# Reading an antibody interface with a barstar domain

The target is a barstar (barnase inhibitor) domain-containing protein.

Target sequence: MTELRVDLRGRRIETMKDFWDALDEPCGLPGWFGRNLDAWSDTIDTRGISEVIDSHDTLVIHVDARGLFAGNGWEARLLAETFDGDVNRLCVHPVA

Starting antibody Fv, with VH and VL each numbered sequentially: VH: EVQLVESGGGLVQPGGSLRLSCAASGFTLEGNLMNWVRQAPGKGLEWVGQIVSLDGQITTHYAESVKGRFTISRDDSKNSLYLQMNSLKTEDTAVYYCARLIPDNKDPDAYWGQGTTVTVSS VL: DIVMTQTPLSLSVTPGQPASISCKSSQSLVFQTEYTLLNWVLQKPGQSPQRLIYELSIRDSGVPDRFSGSGSGTDFTLKISRVEAEDVGVYYCMQDLRLVTFGQGTKLEIK

Backbone model:
């Protein structure tokens, strides 16, 4: 089993735009990637969009609990729902 | 100062249609998850539905009791939320509130309008 | 759908005495291990609803500290340590984990 580990801790992620920007390179997202939650669900669940993601069995993304992820606002909740918590995981790390 | 002002309520016969409006000021509806909630006379609060726009995609959800009959929409140029109600039934009689119930990560506050009354009666 | 069940549905309290309202959810309201997405909403007579407490136990600005929320992932309690005349109204628990669902409401009266 291979895991794609995308560590975004230390990055300034204030908006969904910032989140998509941060994923472009590590996730090998094509230029035509839709930059929305439906496109993201297609990319990580259905697959066939990113060769980088598809070459791994699982995906885990690490972020700091700041900016977009500072609380439990509705954007963070909707994004978290795209991860199943098993194959695809979003880990939000408390900051001091 | 944040305000939500509902309008468009009134008396309508069963089977009729009505369009409610909610004008927002003090914040933009774009970028916020907005809800409609209703309260029948002498009854509790009932969630009706929600609308959200994220990354250019609009998503709506509805309570089962109104699904297929009610449609939520938004006009960002007017900073206004709408509830189109079709095939109205007497059990749709209620005060209708627009509300921001779920916090934004920048602003945890909830906001409620004053409500507008819909009466569905023969 | 997440069902919210409140007890009691009606409560009559002597001023200065404590009050307690229970709420149960049909599913856990815990989000990402740290947040419990349970809210308490008050509707005073003739007014629009207003939120009192969010995320289980956080009081909204301007809410007196005699109001407190507590609970587990499925069992919740709103406590008013000393009921005052201004506290009359209908109290709703509300979940916002998956869409939104309200409890039936608990009417608080002074007597």
């Amino acid at each position: 089993m291979t895991e794609l580990r995308v560590d975004l801790r230390g990055r300034r992620i204030e908006t969904m735009k910032d989140f998509w920007d941060a994923l472009d390179e590590p996730c090998g997202l094509p230029g035509w990637f839709g930059r929305n939650l439906d496109a993201w669900s297609d990319t990580i669940d259905t697959r066939g969009i990113s060769e980088v993601i598809d070459s791994h069995d699982t995906l885990v993304i690490h972020v700091d609990a700041r900016g977009l992820f500072a609380g439990n606002g509705w954007e963070a909740r909707l994004l978290a729902e795209t991860f199943d918590g098993d194959v695809n995981r979003l880990c939000v790390h408390p900051v001091a | 100062e944040v305000q939500l002002v509902e309008s468009g309520g009134g008396l309508v016969q069963p089977g009729g249609s009505l369009r409610l409006s909610c004008a927002a000021s003090g914040f933009t509806l774009e970028g916020n998850l907005m809800n409609w909630v209703r309260q029948a006379p002498g009854k509790g609060l009932e969630w009706v539905g929600q609308i959200v726009s994220l990354d250019g995609q609009i998503t709506t959800h509805y309570a089962e009791s109104v699904k297929g009959r009610f449609t939520i929409s938004r006009d960002d140029s007017k900073n206004s939320l709408y509830l189109q109600m079709n095939s109205l039934k007497t059990e749709d009689t209620a005060v209708y509130y627009c509300a921001r119930l779920i916090p934004d990560n920048k602003d945890p506050d909830a906001y409620w309008g004053q409500g507008t009354t819909v009466t569905v009666s023969s | 759908d997440i069902v919210m069940t409140q007890t009691p549905l009606s409560l009559s309290v002597t001023p200065g005495q404590p009050a307690s309202i229970s709420c149960k959810s049909s599913q856990s309201l815990v989000f990402q291990t740290e947040y419990t997405l349970l809210n308490w909403v008050l509707q005073k007579p003739g007014q629009s609803p207003q939120r009192l407490i969010y995320e289980l136990s956080i009081r909204d600005s301007g809410v007196p500290d005699r109001f407190s929320g507590s609970g587990s992932g499925t069992d919740f309690t709103l406590k008013i340590s000393r009921v005052e005349a201004e506290d009359v109204g209908v109290y709703y628990c509300m979940q916002d984990l998956r869409l939104v669902t309200f409890g039936q409401g608990t009417k608080l009266e002074i007597k």

All the structures and binding outcomes that follow come from computation, and none has been measured.

## The heavy-chain loops CDR-H1 and CDR-H2

We begin with VH Gly31Ala, in CDR-H1, which is predicted to strengthen binding greatly. Glycine and alanine both only graze the target's Trp74, so direct contact explains little. Elsewhere, VH Asp104 now packs and hydrogen-bonds with Trp74, while coming close to the like charge of target Glu75, and VH Val52 loses its contact with Trp74. Alanine may act by stiffening the loop. This mutant becomes the running best.

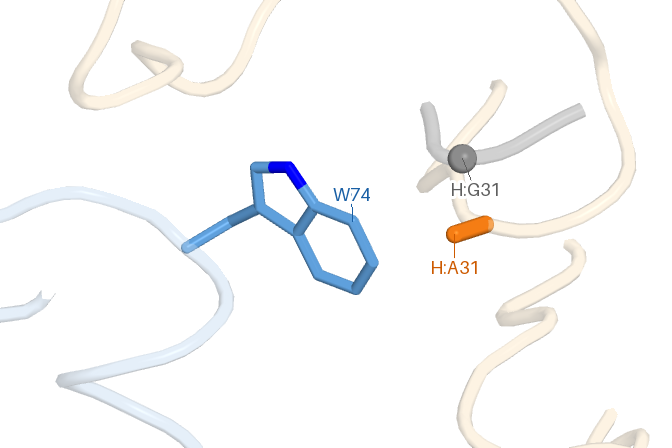
VH Gly31Ala beside target Trp74, with the old side chain in gray, the new one in orange and the target in blue. Dashes in these pictures mark polar contacts in a single prediction; the description keeps to bonds found in a majority of the models.

Moving to CDR-H2, we have VH Asp55Met, which is predicted to be severely damaging. The aspartate hydrogen-bonds to target Trp20 and rests against Asn36. With methionine, the complex cannot be modelled reliably, so we have no new contacts to inspect. A plausible cost is the missing carboxylate, a good acceptor for tryptophan's ring NH.

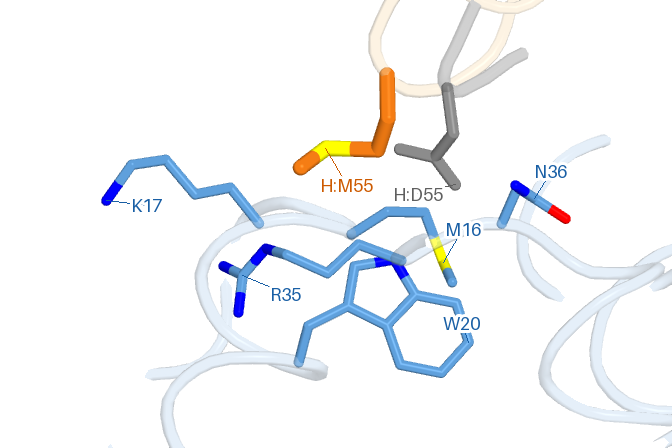
VH Asp55Met with target Met16, Lys17, Trp20, Arg35 and Asn36.

Two residues along, VH Gln57His is predicted to weaken binding sharply. Glutamine lies against target Asn36, whereas the histidine mutant has no dependable placement on the target. Perhaps a rigid ring fits poorly where a flexible chain can adjust.

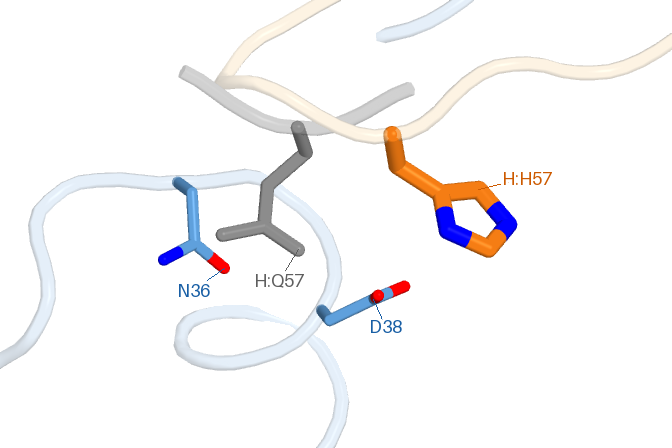
VH Gln57His near target Asn36 and Asp38.

What about VH Asp55Glu? It is predicted to be tolerated. Glutamate preserves the hydrogen bond to target Trp20 and the contact with Asn36, and also reaches Met16. The site appears to accept a longer side chain that still ends in a carboxylate. With no clear gain, the running best keeps aspartate.

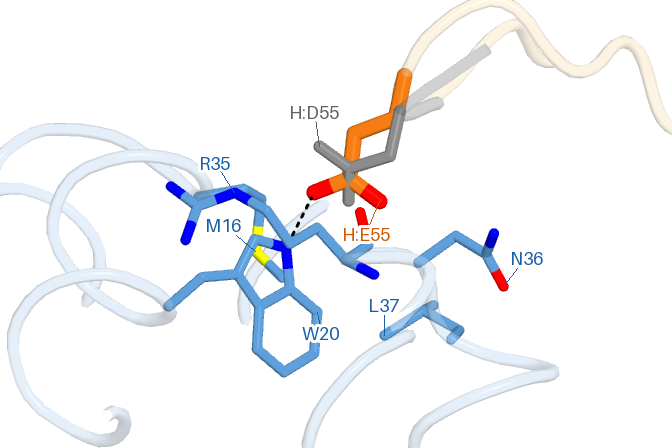
VH Asp55Glu among target Met16, Trp20, Arg35, Asn36 and Leu37.

## Around the target's Trp74 and Arg77

In CDR-L1, VL Leu37Ile is predicted to weaken binding. Leucine sits against target Arg77, and isoleucine touches both Arg77 and Asn72. However, VH Ile102 loses its own contact with Arg77, and VH Asp104 lets go of target Trp74. Moving the branch closer to the backbone may disturb how the two chains meet around the arginine.

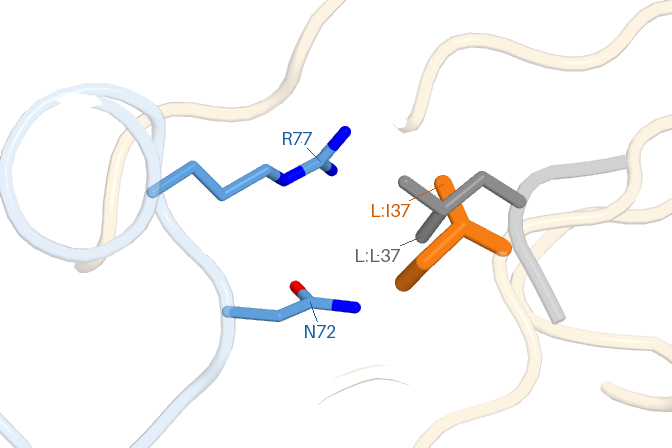
VL Leu37Ile with target Asn72 and Arg77.

Back in CDR-H2, VH Ser53Asp is predicted to be highly damaging. Neither residue does more than brush target Trp74, so direct contacts do not explain the result. Nearby, VH Asp55 comes away from target Asn36. One possibility is that another negative charge so close to Asp55 unsettles the loop.

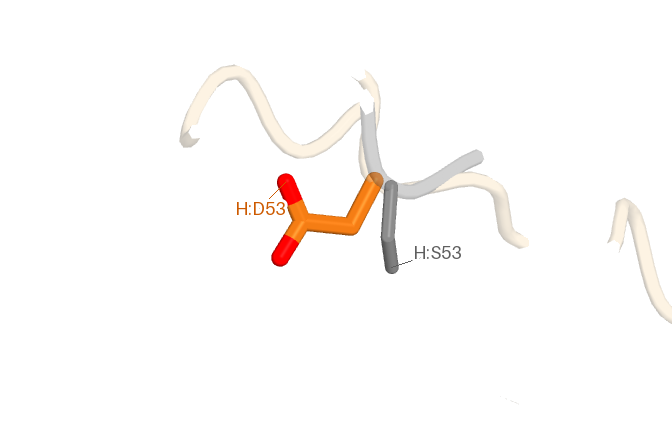
VH Ser53Asp, with no target residue close enough to be drawn.

For VH Asp104Tyr, in CDR-H3, the prediction is much weaker binding. Tyrosine still leans on target Trp74 and removes the like-charge pairing with Glu75, but it gives up aspartate's hydrogen bond to Trp74. VH Asn105 also loses its bond to the backbone of target Gly67, and VL Glu55 its salt bridge to target Arg77. The bulky ring may be displacing its neighbours.

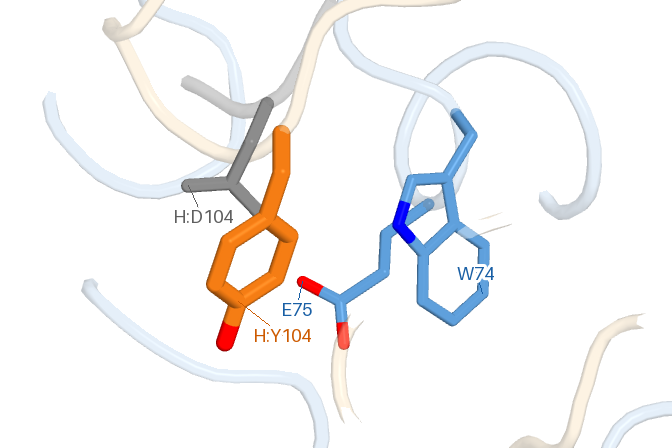
VH Asp104Tyr beside target Trp74 and Glu75.

The CDR-H2 substitution VH Leu54Asp is predicted to weaken binding drastically. Leucine nestles among the target's helical residues Leu37, Trp74 and Glu75. Aspartate instead contacts Asn36 and Leu37, hydrogen-bonding to the latter's backbone, while VH Asp55 loses its hold on target Trp20 and Asn36. The new bond probably cannot repay the cost of putting a charge into a largely hydrophobic site.

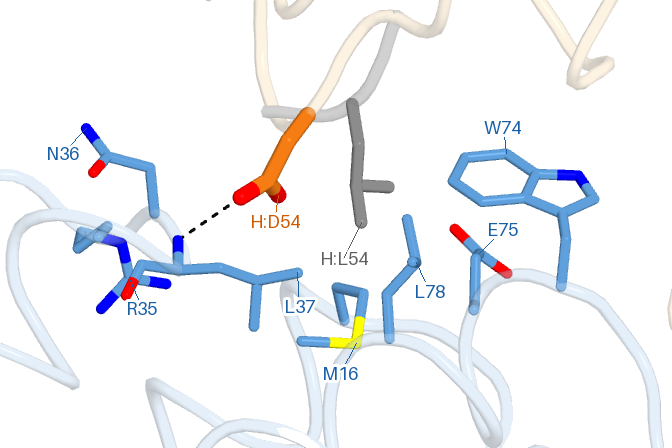
VH Leu54Asp amid target residues including Asn36, Leu37, Trp74 and Glu75.

We return to CDR-H3 for VH Asp104Ile, which is predicted to be damaging, though less so than tyrosine. Where aspartate packs and hydrogen-bonds with target Trp74, isoleucine only skims Gly73 and Trp74. The salt bridge from VL Glu55 to target Arg77 disappears again. Both substitutions suggest that a small polar residue suits this loop better than a larger hydrophobic one.

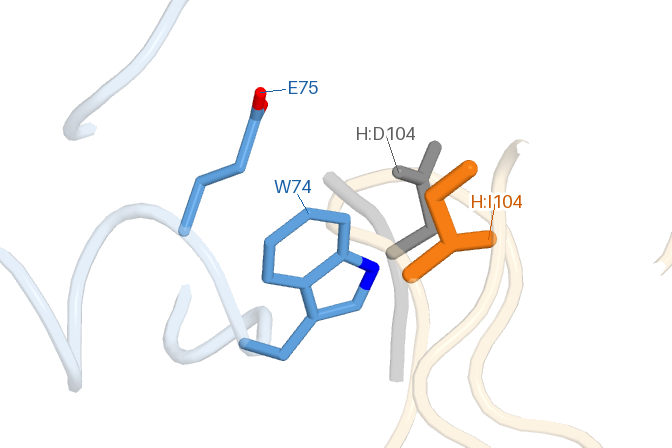
VH Asp104Ile beside target Trp74 and Glu75.

On the light chain, VL Leu37Gln is predicted to weaken binding. Glutamine retains leucine's contact with target Arg77 and adds a hydrogen bond to Asn72. Yet, just as with isoleucine, VH Ile102 parts from Arg77 and VH Asp104 from target Trp74. Leucine's shape may therefore matter more here than an extra contact.

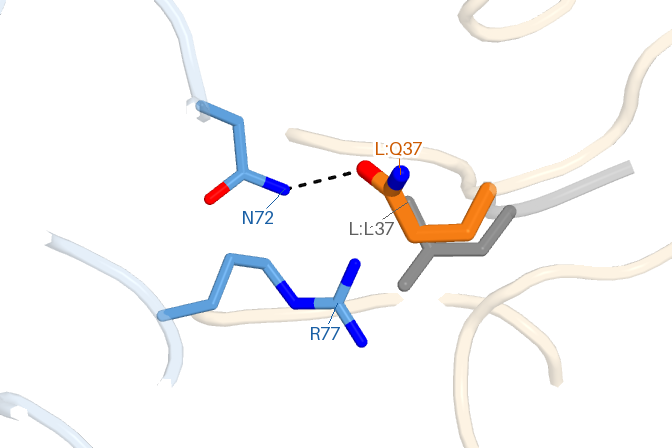
VL Leu37Gln with target Asn72 and Arg77.

## The heavy chain, from target Trp20 to Leu78

VH Asp55Gln, in CDR-H2, is predicted to be very damaging. Aspartate's contacts with target Trp20 and Asn36 give way to a complex too uncertain to interpret. Glutamine is about the size of the tolerated glutamate and can also accept hydrogen bonds, but it is neutral. Taken with methionine, this points to negative charge as the feature that matters.

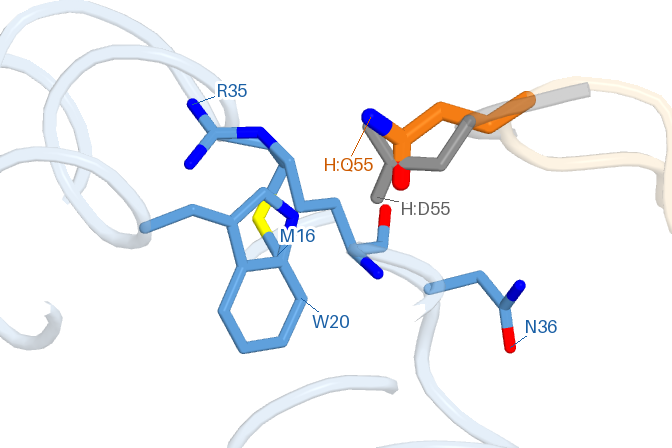
VH Asp55Gln with target Met16, Trp20, Arg35 and Asn36.

In CDR-H3, VH Asn105Lys is predicted to be advantageous. Asparagine hydrogen-bonds to the backbone of target Gly67. Lysine instead lies along the target's loop residues Leu68 and Ala70 and forms a salt bridge with Glu75. Its positive charge may also ease the repulsion between that glutamate and VH Asp104.

The surroundings shift too. The backbone of VH Ala31 bonds to target Trp74, and VH Val52 meets Trp74 and Leu78, while VH Asp104 releases Trp74 and VL Glu55 loses its salt bridge to target Arg77. Lys105 joins Ala31 in the running best.

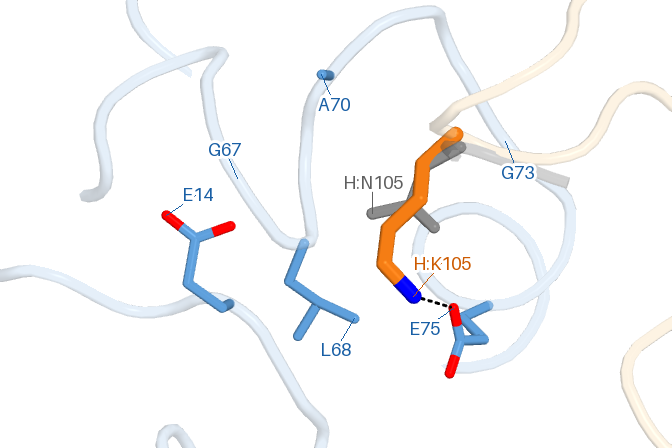
VH Asn105Lys with target Glu14, Gly67, Leu68, Ala70, Gly73 and Glu75.

On that background, VH Val52Tyr in CDR-H2 is predicted to strengthen binding. Tyrosine has the same target partners as valine, Trp74 and Leu78, but its broad ring probably covers this hydrophobic helical surface more fully. The gain comes even though VL Gln32 loses a bond to the backbone of target Leu90 and VL Glu34 eases away from target Pro94. We carry Tyr52 forward as well.

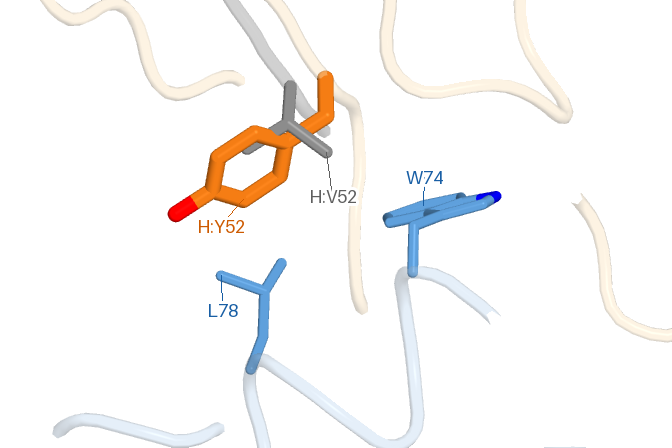
VH Val52Tyr against target Trp74 and Leu78.

In the same loop, VH Gln57Met is predicted to leave binding about the same. Methionine rests on target Asn36 just as glutamine does, so the amide seems dispensable. The contrast with histidine suggests that a flexible, unbranched shape counts, although histidine was tried on an earlier background. Glutamine stays.

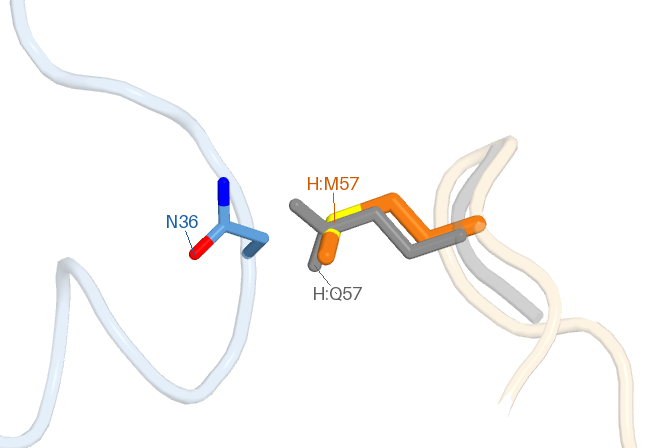
VH Gln57Met next to target Asn36.

## The light-chain loops CDR-L3 and CDR-L1

VL Leu97Lys, in CDR-L3, is predicted to be tolerated. Leucine makes only glancing contact with target Glu81, and lysine is similarly loose against Arg77 and Glu81. No salt bridge forms despite the nearby opposite charge, and the running best is unchanged.

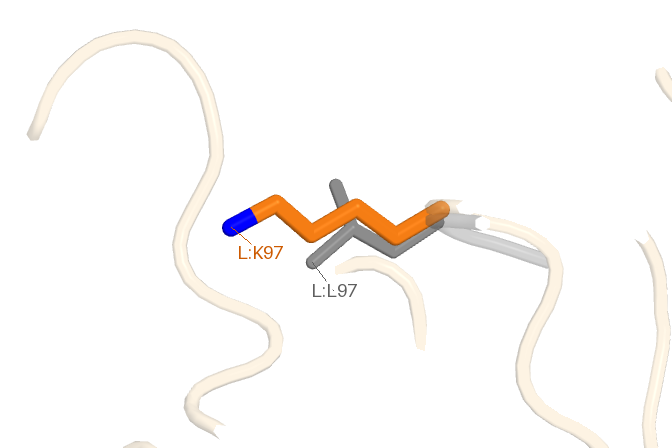
VL Leu97Lys, with no target residue near enough to be drawn.

Next door, VL Asp96Glu is predicted to weaken binding. Aspartate holds target Arg77 through both a salt bridge and a hydrogen bond from its own backbone. Glutamate keeps the bridge and packs against the arginine, but the backbone bond is gone, and VH Lys105 slips off target Ala70. Since the charge is unchanged, the extra length is the likely problem.

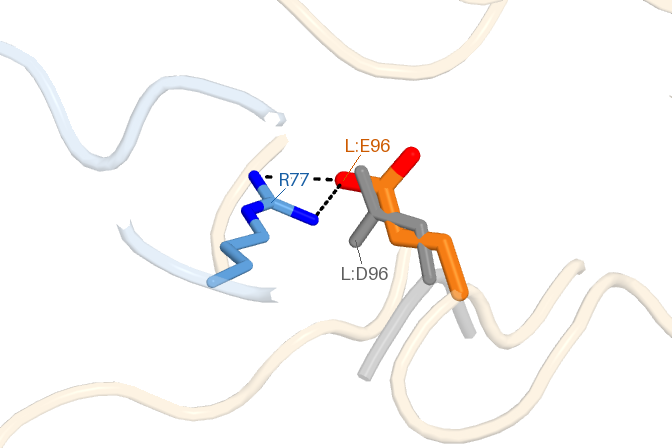
VL Asp96Glu facing target Arg77.

In CDR-L1, VL Glu34Val is predicted to be neutral for binding. Glutamate hardly reaches target Pro94, and valine makes no consistent contact with the target. This peripheral position seems to contribute little, and the substitution is not kept.

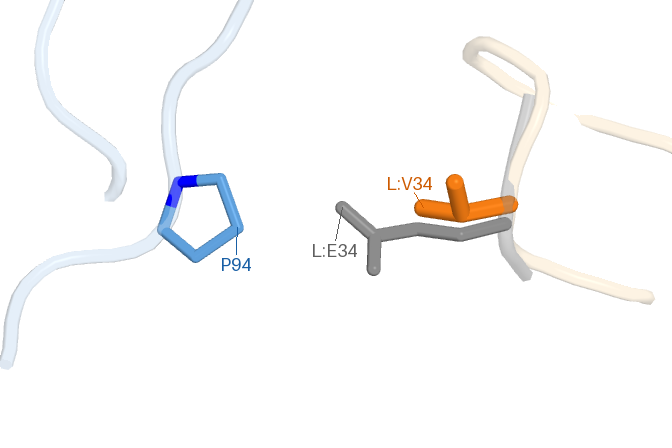
VL Glu34Val near target Pro94.

## The interface as a whole

The best design overall carries VH Gly31Ala/Val52Tyr/Asn105Lys. It has a confidently modelled interface and is predicted to bind far more strongly than the start.

Its sequence: VH: EVQLVESGGGLVQPGGSLRLSCAASGFTLEANLMNWVRQAPGKGLEWVGQIYSLDGQITTHYAESVKGRFTISRDDSKNSLYLQMNSLKTEDTAVYYCARLIPDKKDPDAYWGQGTTVTVSS VL: DIVMTQTPLSLSVTPGQPASISCKSSQSLVFQTEYTLLNWVLQKPGQSPQRLIYELSIRDSGVPDRFSGSGSGTDFTLKISRVEAEDVGVYYCMQDLRLVTFGQGTKLEIK

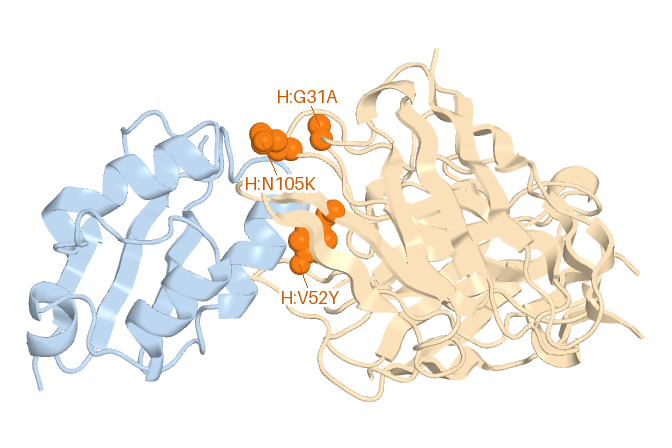
The final complex, with the target in pale blue, the binder in pale orange and the side chains of VH Gly31Ala/Val52Tyr/Asn105Lys as orange spheres.

So what does this target want from a binder? The predictions favor hydrophobic cover for its Trp74, supplied by VH Leu33, Tyr52, Leu54 and Ile102, with backbone hydrogen bonds from VH Ala31 and Pro103. They prefer tyrosine to valine at VH 52, and alanine to glycine at VH 31.

Around that core, they favor well-placed charges: either acidic residue at VH 55 for target Trp20, lysine at VH 105 for target Glu75, and the short aspartate at VL 96 for target Arg77. Leucine is preferred at VL 37 and a flexible chain at VH 57, while VL 34 and VL 97 appear more permissive.

The predictions argue against neutralizing VH 55, putting aspartate at VH 53 or VH 54, placing histidine at VH 57, or replacing VH Asp104 with a bulky hydrophobic residue. Around target Arg77, they disfavor even conservative changes in length or branching.